# Mutating a nanobody against a Lysobacter DUF3168 domain-containing protein

Target, the DUF3168 domain-containing protein from Lysobacter: MADTPIPWAILQAIQARLQVISIANGYHTDAGEDVRIEPSKTDSDAPLITIYSGSIVGDNERVRGQREFALIIEAQVPVGFDNAHALVVAMTDDIEAALDQWLPLPGALPLHWLEAVYLDRPEGMPVMASQSMLRTGYRR

Starting nanobody, numbered sequentially along the chain: QVQLQESGGGLVQPGGSLRLSCAASGSLFRHAYLGWYRQPPGKQREWVATILTNGSTYYADSVKGRFAISRDNAKNTVYLQMNDLKPEDTAVYYCNARGLMLNSWGQGTQVTVSS

Folding the sequences together gives this model.
């Protein structure tokens, strides 16, 4: 697999990094138990972290091959969990702690945390969720 | 900025079907939570269905088994298939997109179920 695309290698590295999120490892949650890259449709009865690629943008014309890579990390908690709102907030904090300023590959830039939002939950919808945006960079 | 436009509403008999569409313009659609809400005459807007970024779907109890939400990210479109329609489903239906830096509503499409 000599030619794994760099963005895919970055996503895989992030998955493995988020899988370290556990109370035993000093985090607030055990959210690392279920971390998926752009999953097919599934229902989950447990907390879930999902990684989405967002965009890849060329830096500018002066540097050949420079790319900015934005990505989204989504946390979901079923509302049947005790204190589901507090759990999604704790998961969101753990994601920032794990990823901000963390280097995904030797030739990439450390991840830069940009924003998180807690998504509104309509009454009756059975999940709480947040989305966090991060950015890295690499040369092709 | 995402702009949303619903279509597919109309008058239908009880037991009938309609398919609502909501077309989006702009970026970030595939990362959004997409939902349908409705406002019955004289009542507050209420949630109908949501489809998450990973494709998971959720429904209000009043429509489970009769309605199906879906998304087509290639077309930037979310759909609501409504089957076995009842007079109490009469409402203006709105689509909504939520996500990072995103909270957009459509203008609404009228659905009327009457004999």
């Amino acid at each position: 697999m000599a030619d794994t695309p760099i963005p895919w290698a970055i996503l895989q590295a992030i998955q493995a990094r988020l899988q370290v999120i556990s109370i035993a490892n000093g985090y607030h949650t055990d959210a690392g138990e279920d971390v998926r890259i752009e999953p097919s449709k599934t229902d989950s009865d447990a907390p879930l972290i999902t990684i989405y690629s967002g965009s890849i943008v060329g830096d500018n014309e002066r540097v050949r091959g420079q790319r900015e890579f934005a990505l989204i990390i989504e946390a979901q908690v079923p509302v049947g969990f005790d204190n589901a709102h507090a759990l999604v907030v704790a998961m969101t904090d753990d994601i920032e702690a794990a990823l901000d300023q963390w280097l995904p590959l030797p030739g990439a830039l450390p991840l830069h945390w940009l924003e998180a939002v807690y998504l509104d939950r309509p009454e009756g919808m059975p999940v709480m969720a947040s989305q966090s945006m991060l950015r890295t960079g690499y040369r092709r | 900025q995402v702009q949303l436009q619903e279509s597919g509403g109309g008058l239908v008999q009880p037991g009938g079907s309609l398919r609502l569409s909501c077309a989006a313009s702009g970026s970030l659609f595939r990362h959004a939570y997409l939902g349908w809400y409705r406002q019955p005459p004289g009542k507050q807007r209420e949630w109908v269905a949501t489809i998450l970024t990973n494709g998971s779907t959720y429904y209000a109890d009043s429509v489970k088994g009769r309605f199906a939400i879906s998304r087509d990210n290639a077309k930037n479109t979310v759909y609501l298939q409504m089957n076995d329609l009842k007079p109490e489903d009469t409402a203006v239906y709105y689509c909504n997109a939520r996500g990072l830096m995103l909270n957009s509503w459509g203008q609404g499409t009228q659905v009327t179920v009457s004999s």

Every structure and effect described here was predicted by computer, and none was measured.

## Round 1: T50->P + G99->D

With T50->P in CDR2 and G99->D in CDR3, predicted affinity fell sharply. Binder T50 had rested against target M125, while G99 grazed target V117, L119 and Q131. The mutant could not be placed reliably on the target. Proline may have distorted the backbone, or aspartate may have brought charge into a cramped spot. The starting sequence remained the working design.

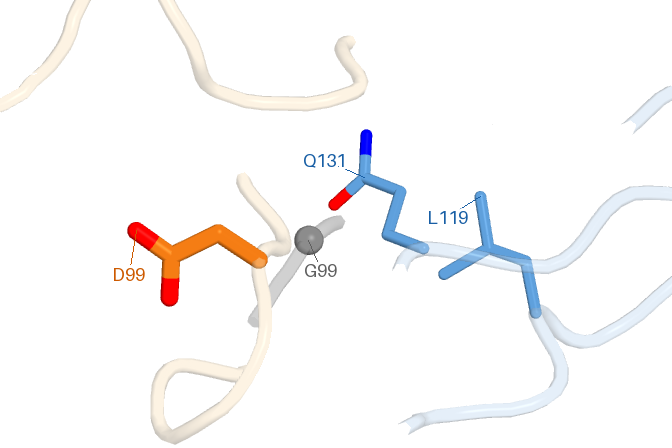
G99->D beside target L119 and Q131, with the old side chain in gray, the new one in orange and target residues in blue. Throughout, dashed lines are the polar contacts of just the one model drawn; the description keeps to bonds found in a majority of the models.

## Round 2: N54->I + M101->F

The N54->I + M101->F mutant was predicted to bind more weakly and was dropped. In CDR2, N54 had hydrogen-bonded to target K41, Y52 and Q76, partly through its backbone. In CDR3, M101 had lain against target E115. No dependable binding mode emerged, so the loss of asparagine's polar amide is only a possible cause.

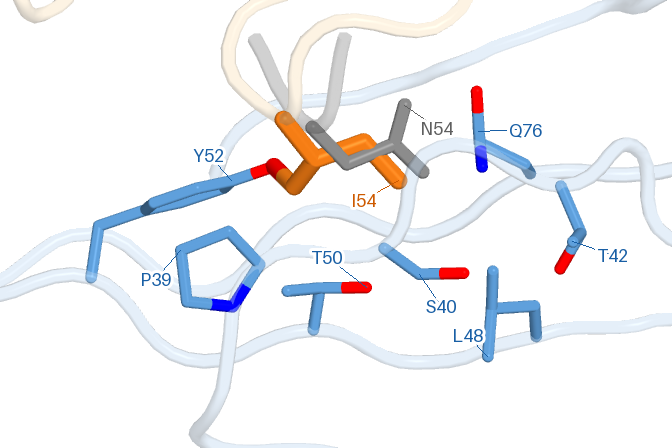
N54->I among target P39, S40, T42, Y52 and Q76.

## Round 3: G55->F + L100->Y

Predicted affinity fell with G55->F + L100->Y, and neither was kept. G55 in CDR2 had only brushed target K41. L100 in CDR3 had nestled among target strand residues I72, E115, A116, V117, Q131 and M133. The mutant's position was uncertain, but either aromatic ring might have been too bulky for its site.

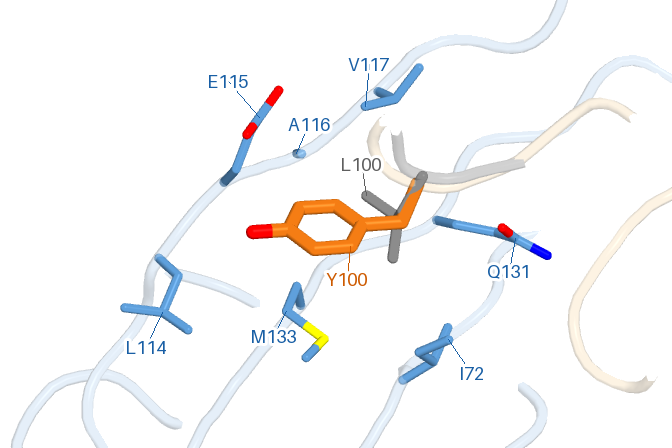
L100->Y with target I72, E115, V117, Q131 and M133.

## Round 4: H31->I + Y33->W

The CDR1 pair H31->I + Y33->W raised predicted affinity and entered the working design. Binder I31 gave up histidine's hydrogen bond to the target S53 backbone, but still touched target I72 and kept its backbone bond to Q131. Binder W33 covered target L119, M125 and A129 as tyrosine had, and added a hydrogen bond to E74. An indole plausibly suits this nonpolar patch with an acidic edge, although neither mutation was tested alone.

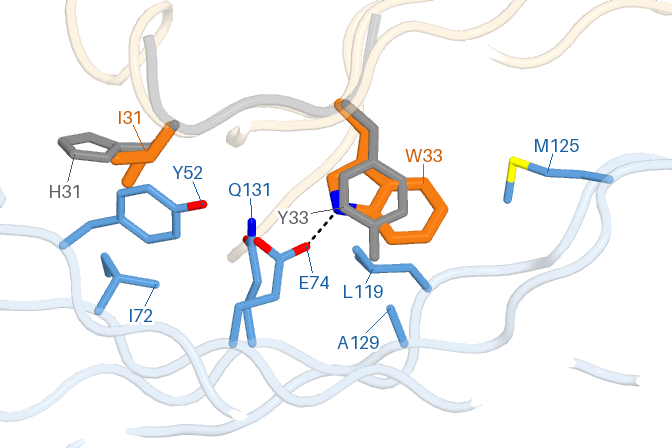
H31->I + Y33->W against target I72, E74, L119, M125, A129 and Q131.

## Round 5: W33->Y + N54->Y

W33->Y + N54->Y caused a large drop in predicted affinity and was discarded. The pair removed the indole that bonded to target E74 and the asparagine that bonded to target T42 and Q76. Either loss could have mattered, but the modelled complex was too uncertain to show what the tyrosines did.

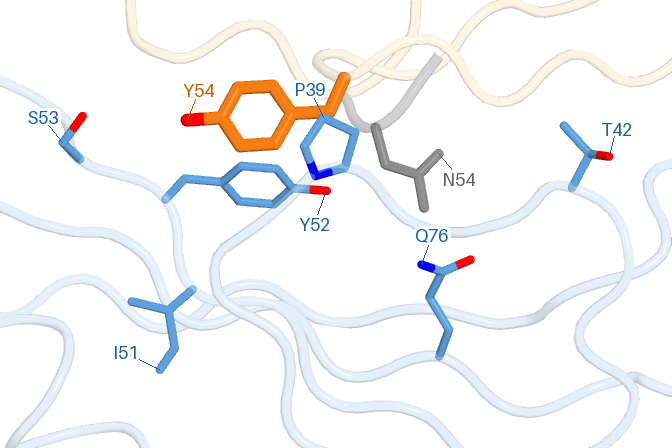
N54->Y near target P39, T42, Y52 and Q76.

## Round 6: M101->F

Alone, M101->F left predicted affinity about the same, so methionine stayed. The ring retained contact with target E115 and reached M133, while binder S56 lost a hydrogen bond to target T42. This tolerance suggests that N54->I was the costly part of round 2, though the working design had since changed.

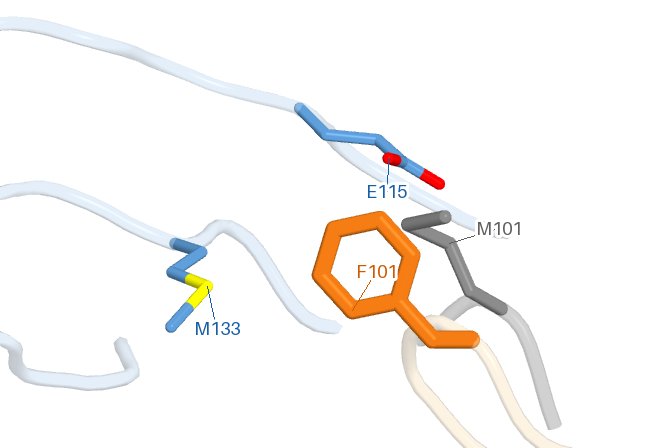
M101->F next to target E115 and M133.

## Round 7: S56->N + Y58->K

Binding was predicted to weaken with S56->N + Y58->K in CDR2, and the pair was set aside. Binder N56 preserved the bond to the target T42 backbone. Binder Y58 had lain on target P126 and V127, whereas lysine touched M125 and P126 and formed a salt bridge with D43. Binder N54 also lost its bond to target Q76. The new charge pair may have been a poor exchange for aromatic packing.

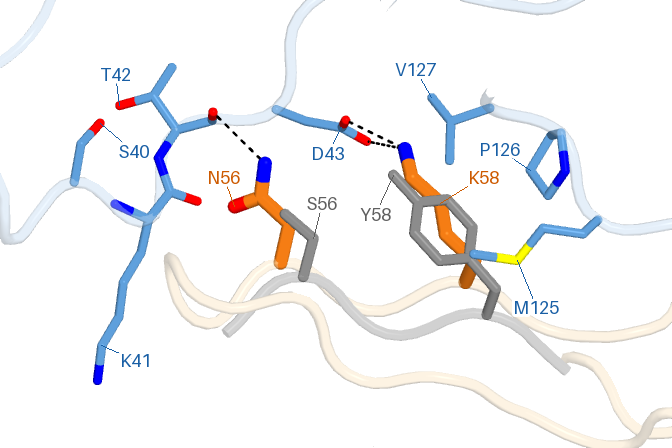
S56->N + Y58->K with target K41, T42, D43, M125, P126 and V127.

## Round 8: R98->L + L100->I

The CDR3 mutant R98->L + L100->I was predicted to bind more tightly and became the working design. Binder L98 traded arginine's salt bridge with target D120 for packing against L119 and D120. Binder I100 occupied much the same site as leucine, leaving target A116 and reaching S132. Elsewhere, binder R30 gained a hydrogen bond to target S53, while binder N54 lost one to target Q76 and binder S56 one to target T42. Better nonpolar fit may have outweighed the polar losses.

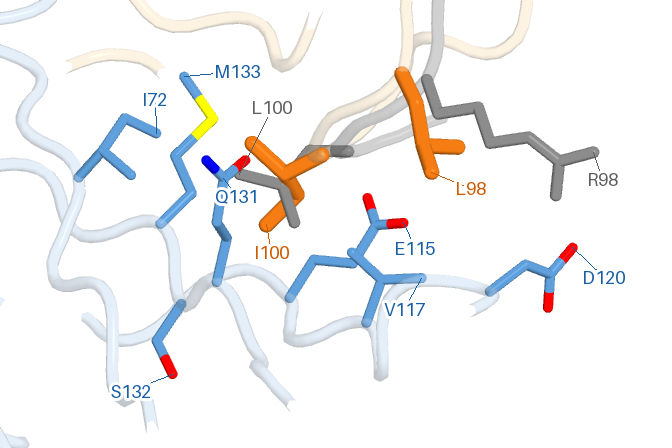
R98->L + L100->I against target I72, V117, D120, S132 and M133.

## Round 9: S56->P + I100->N

S56->P + I100->N lowered predicted affinity and was not retained. Proline touched target T42 without serine's hydrogen bond. Binder N100 kept the backbone bond to target Q131 and contact with M133, but lost the packing on I72, E115, V117 and S132. Asparagine is probably too polar for this site, though proline may share the blame.

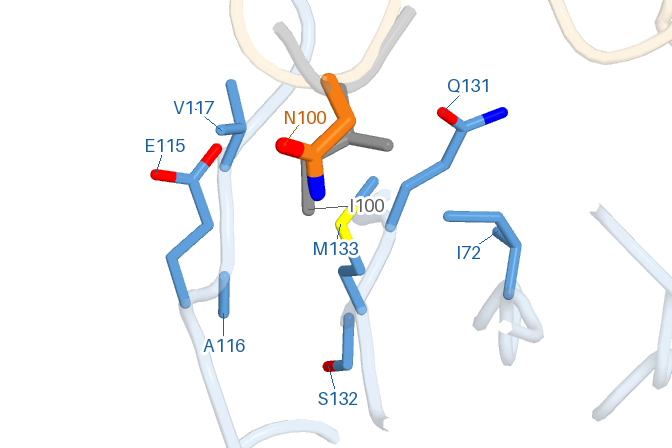
I100->N amid target I72, E115, V117, Q131 and M133.

## Round 10: R30->Y + I100->N

Predicted affinity fell steeply for R30->Y + I100->N, leaving the working design unchanged. R30 in CDR1 had formed a salt bridge with target E38 and hydrogen bonds with S53, whereas tyrosine bonded only to the target G54 backbone. Binder N100 retained just its backbone bond to target Q131. The fall exceeded that of round 9, which also carried I100->N, hinting that the arginine mattered.

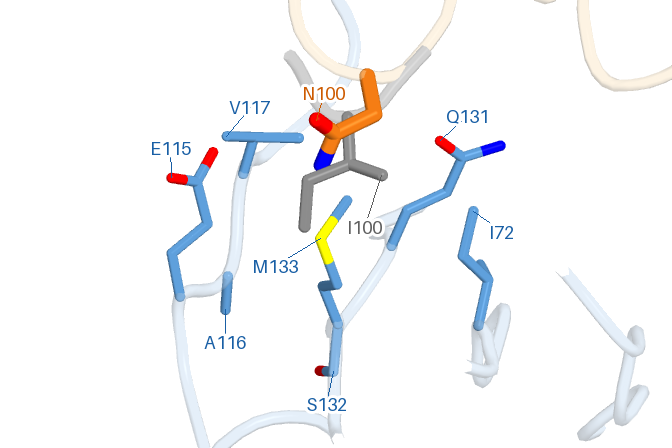
I100->N with target I72, A116, V117, Q131, S132 and M133.

## Round 11: L52->V + T53->E

The CDR2 pair L52->V + T53->E was predicted to bind more weakly and was rejected. Valine scarcely reached target M125, where leucine had packed. Binder E53 kept threonine's contact with target Y52 and added a hydrogen bond to it, but sat close to target E74, which lost its bond to binder W33. Repulsion between the glutamates is a likely contributor, alongside the reduced packing.

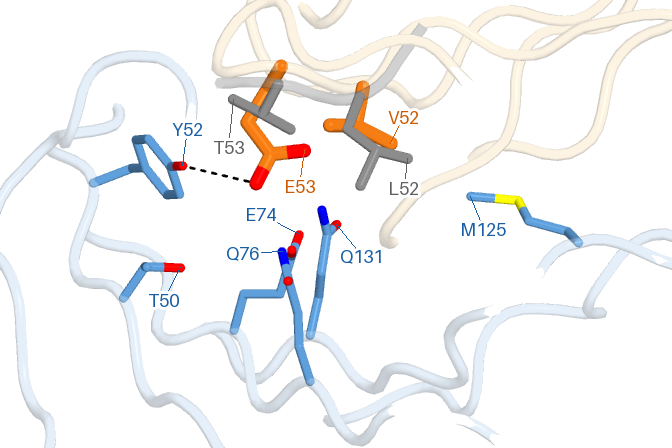
L52->V + T53->E near target Y52, E74, Q76 and M125.

## Round 12: I31->Y + S56->D

Predicted affinity hardly moved with I31->Y + S56->D, and neither was adopted. Tyrosine kept isoleucine's contacts and added packing and hydrogen bonds at target S53 and G54. Aspartate supplemented the bond to the target T42 backbone with one to its side chain. The richer contacts do not explain the flat result.

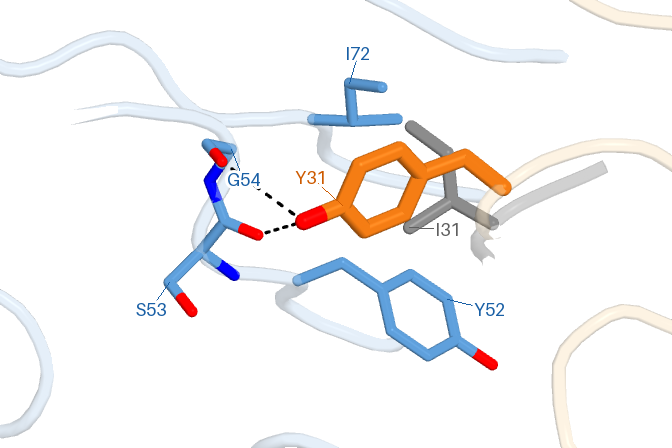
I31->Y beside target Y52, S53, G54 and I72.

## Round 13: N54->T + I100->L

With N54->T + I100->L, predicted affinity fell, so the working design stood. Binder T54 still touched target P39 but lacked asparagine's hydrogen bond to T42. Leucine resumed its earlier contacts, touching target A116 instead of S132. Binder T53 gained a bond to target Y52, and binder R30 lost one to target S53. The result fits a preference for N54, I100 or both.

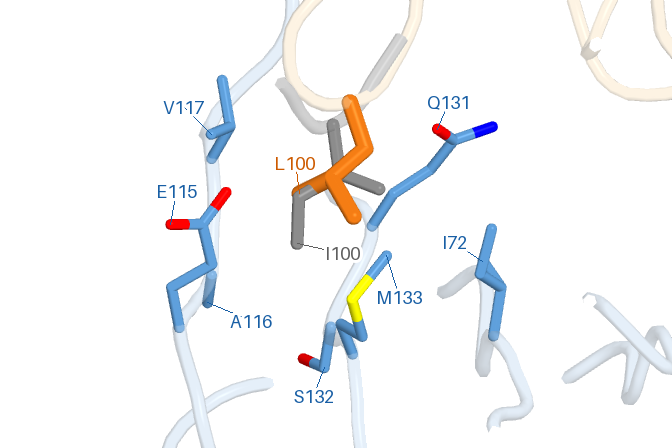
I100->L among target I72, A116, V117, S132 and M133.

## Round 14: R30->S + I100->Y

Much weaker binding was predicted for R30->S + I100->Y, which was discarded. Serine made no lasting contact where arginine had engaged target E38 and S53. Tyrosine hydrogen-bonded to target E115 but no longer packed against Q131 or S132. Both changes echoed earlier losses, from replacing R30 in round 10 and introducing Y100 in round 3, though neither was isolated.

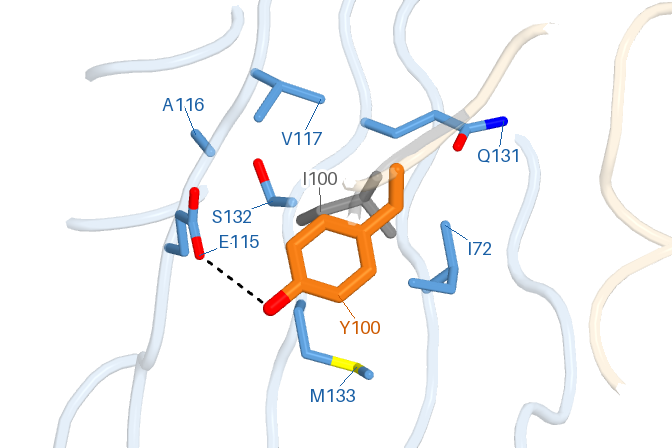
I100->Y facing target I72, E115, V117, Q131, S132 and M133.

## Round 15: I31->E + Y58->S

I31->E + Y58->S sent predicted affinity far down and was not carried forward. Binder I31 had rested on target Y52 and I72, and binder Y58 on target M125, P126 and V127. The mutant had no trustworthy placement. A charge beside nonpolar residues and the removal of a broad ring are both plausible causes.

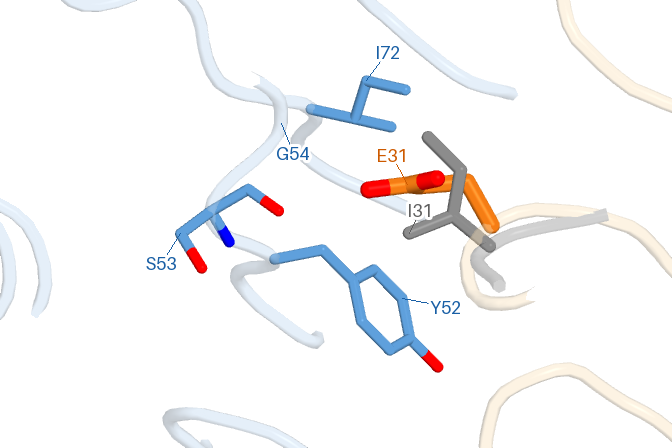
I31->E near target Y52, S53, G54 and I72.

## Round 16: T50->L + S56->A

The T50->L + S56->A mutant was predicted to bind far more weakly and was dropped. Leucine touched target M125 as threonine had. Alanine lost the hydrogen bond to the target T42 backbone and only skimmed D43. These modest changes do not readily account for so large a fall.

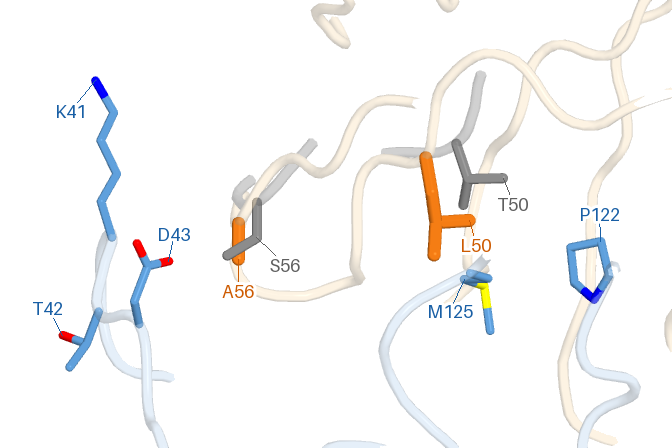
T50->L + S56->A with target K41, T42, D43, P122 and M125.

## Round 17: G99->I

G99->I alone cut predicted affinity sharply, so glycine stayed. Glycine had lightly touched target V117, L119 and Q131, yet the larger isoleucine only grazed Q131. CDR3 may need glycine's small size or backbone freedom to seat its neighbours, which would also fit the result with aspartate in round 1.

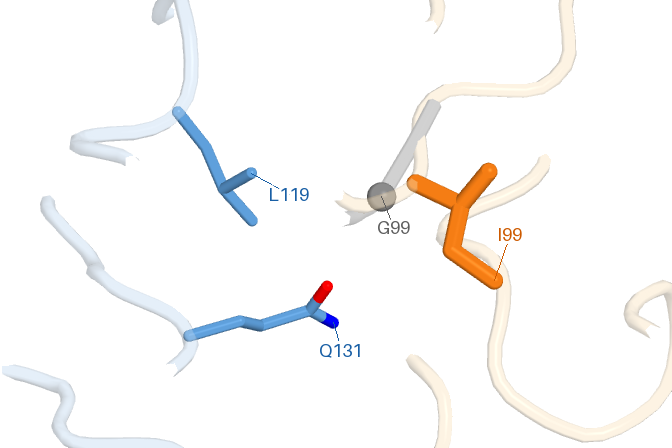
G99->I beside target L119 and Q131.

## Round 18: S56->N

Predicted affinity rose with S56->N, which joined the working design. Asparagine kept serine's hydrogen bond to the target T42 backbone and restored the bond to its side chain that had been lost in round 8. The longer amide probably reached T42 more easily. This points to Y58->K as the liability in round 7, although the surrounding sequence differed.

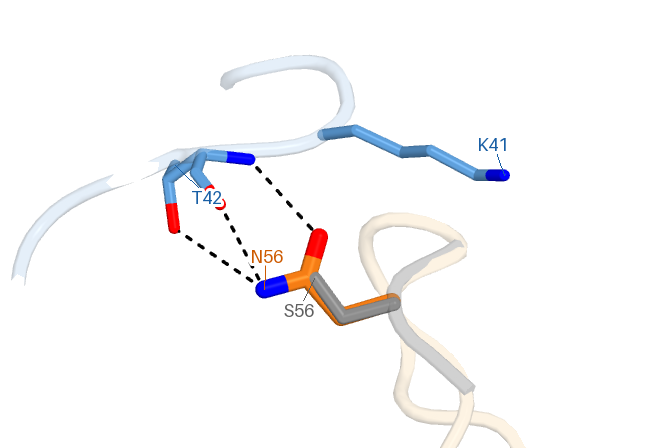
S56->N next to target K41 and T42.

## The final design

The best design overall: QVQLQESGGGLVQPGGSLRLSCAASGSLFRIAWLGWYRQPPGKQREWVATILTNGNTYYADSVKGRFAISRDNAKNTVYLQMNDLKPEDTAVYYCNALGIMLNSWGQGTQVTVSS

It carried H31->I + Y33->W + S56->N + R98->L + L100->I and was predicted to bind far more tightly than the starting nanobody. Confidence in its modelled interface was moderate.

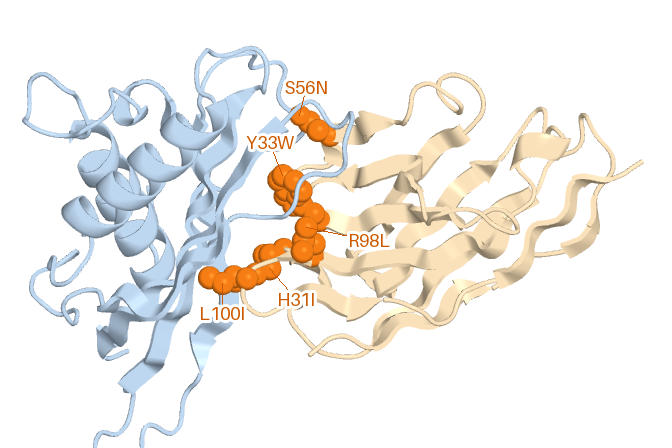
The whole final complex, with the target in pale blue, the binder in pale orange and side chains that differ from the start as orange spheres.

## What this target wants from a binder

Against the target's strands, the predictions favor mostly nonpolar side chains. Binder I100 lay on target V117 and M133, and binder I31 on target I72, both bonding through their backbones to target Q131. Binder L98 met target L119, and binder W33 combined broad packing with a hydrogen bond to target E74. These residues arrived in pairs, so their individual shares are unknown. Framework W47, with binder T50 and the ring of Y58, covered the target loop around M125.

Around target E38 to T42, the predictions favor polar partners: arginine at binder position 30 and asparagine at 54 and 56. Only N56 showed its benefit in isolation.

The clearest thing to avoid is a bulky replacement for binder G99. Paired mutations also argue against asparagine or tyrosine at binder position 100, glutamate at 31 or 53, and replacing R30, T50, N54 or Y58. An added hydrogen bond or salt bridge did not reliably raise predicted affinity, especially when it came at the expense of packing.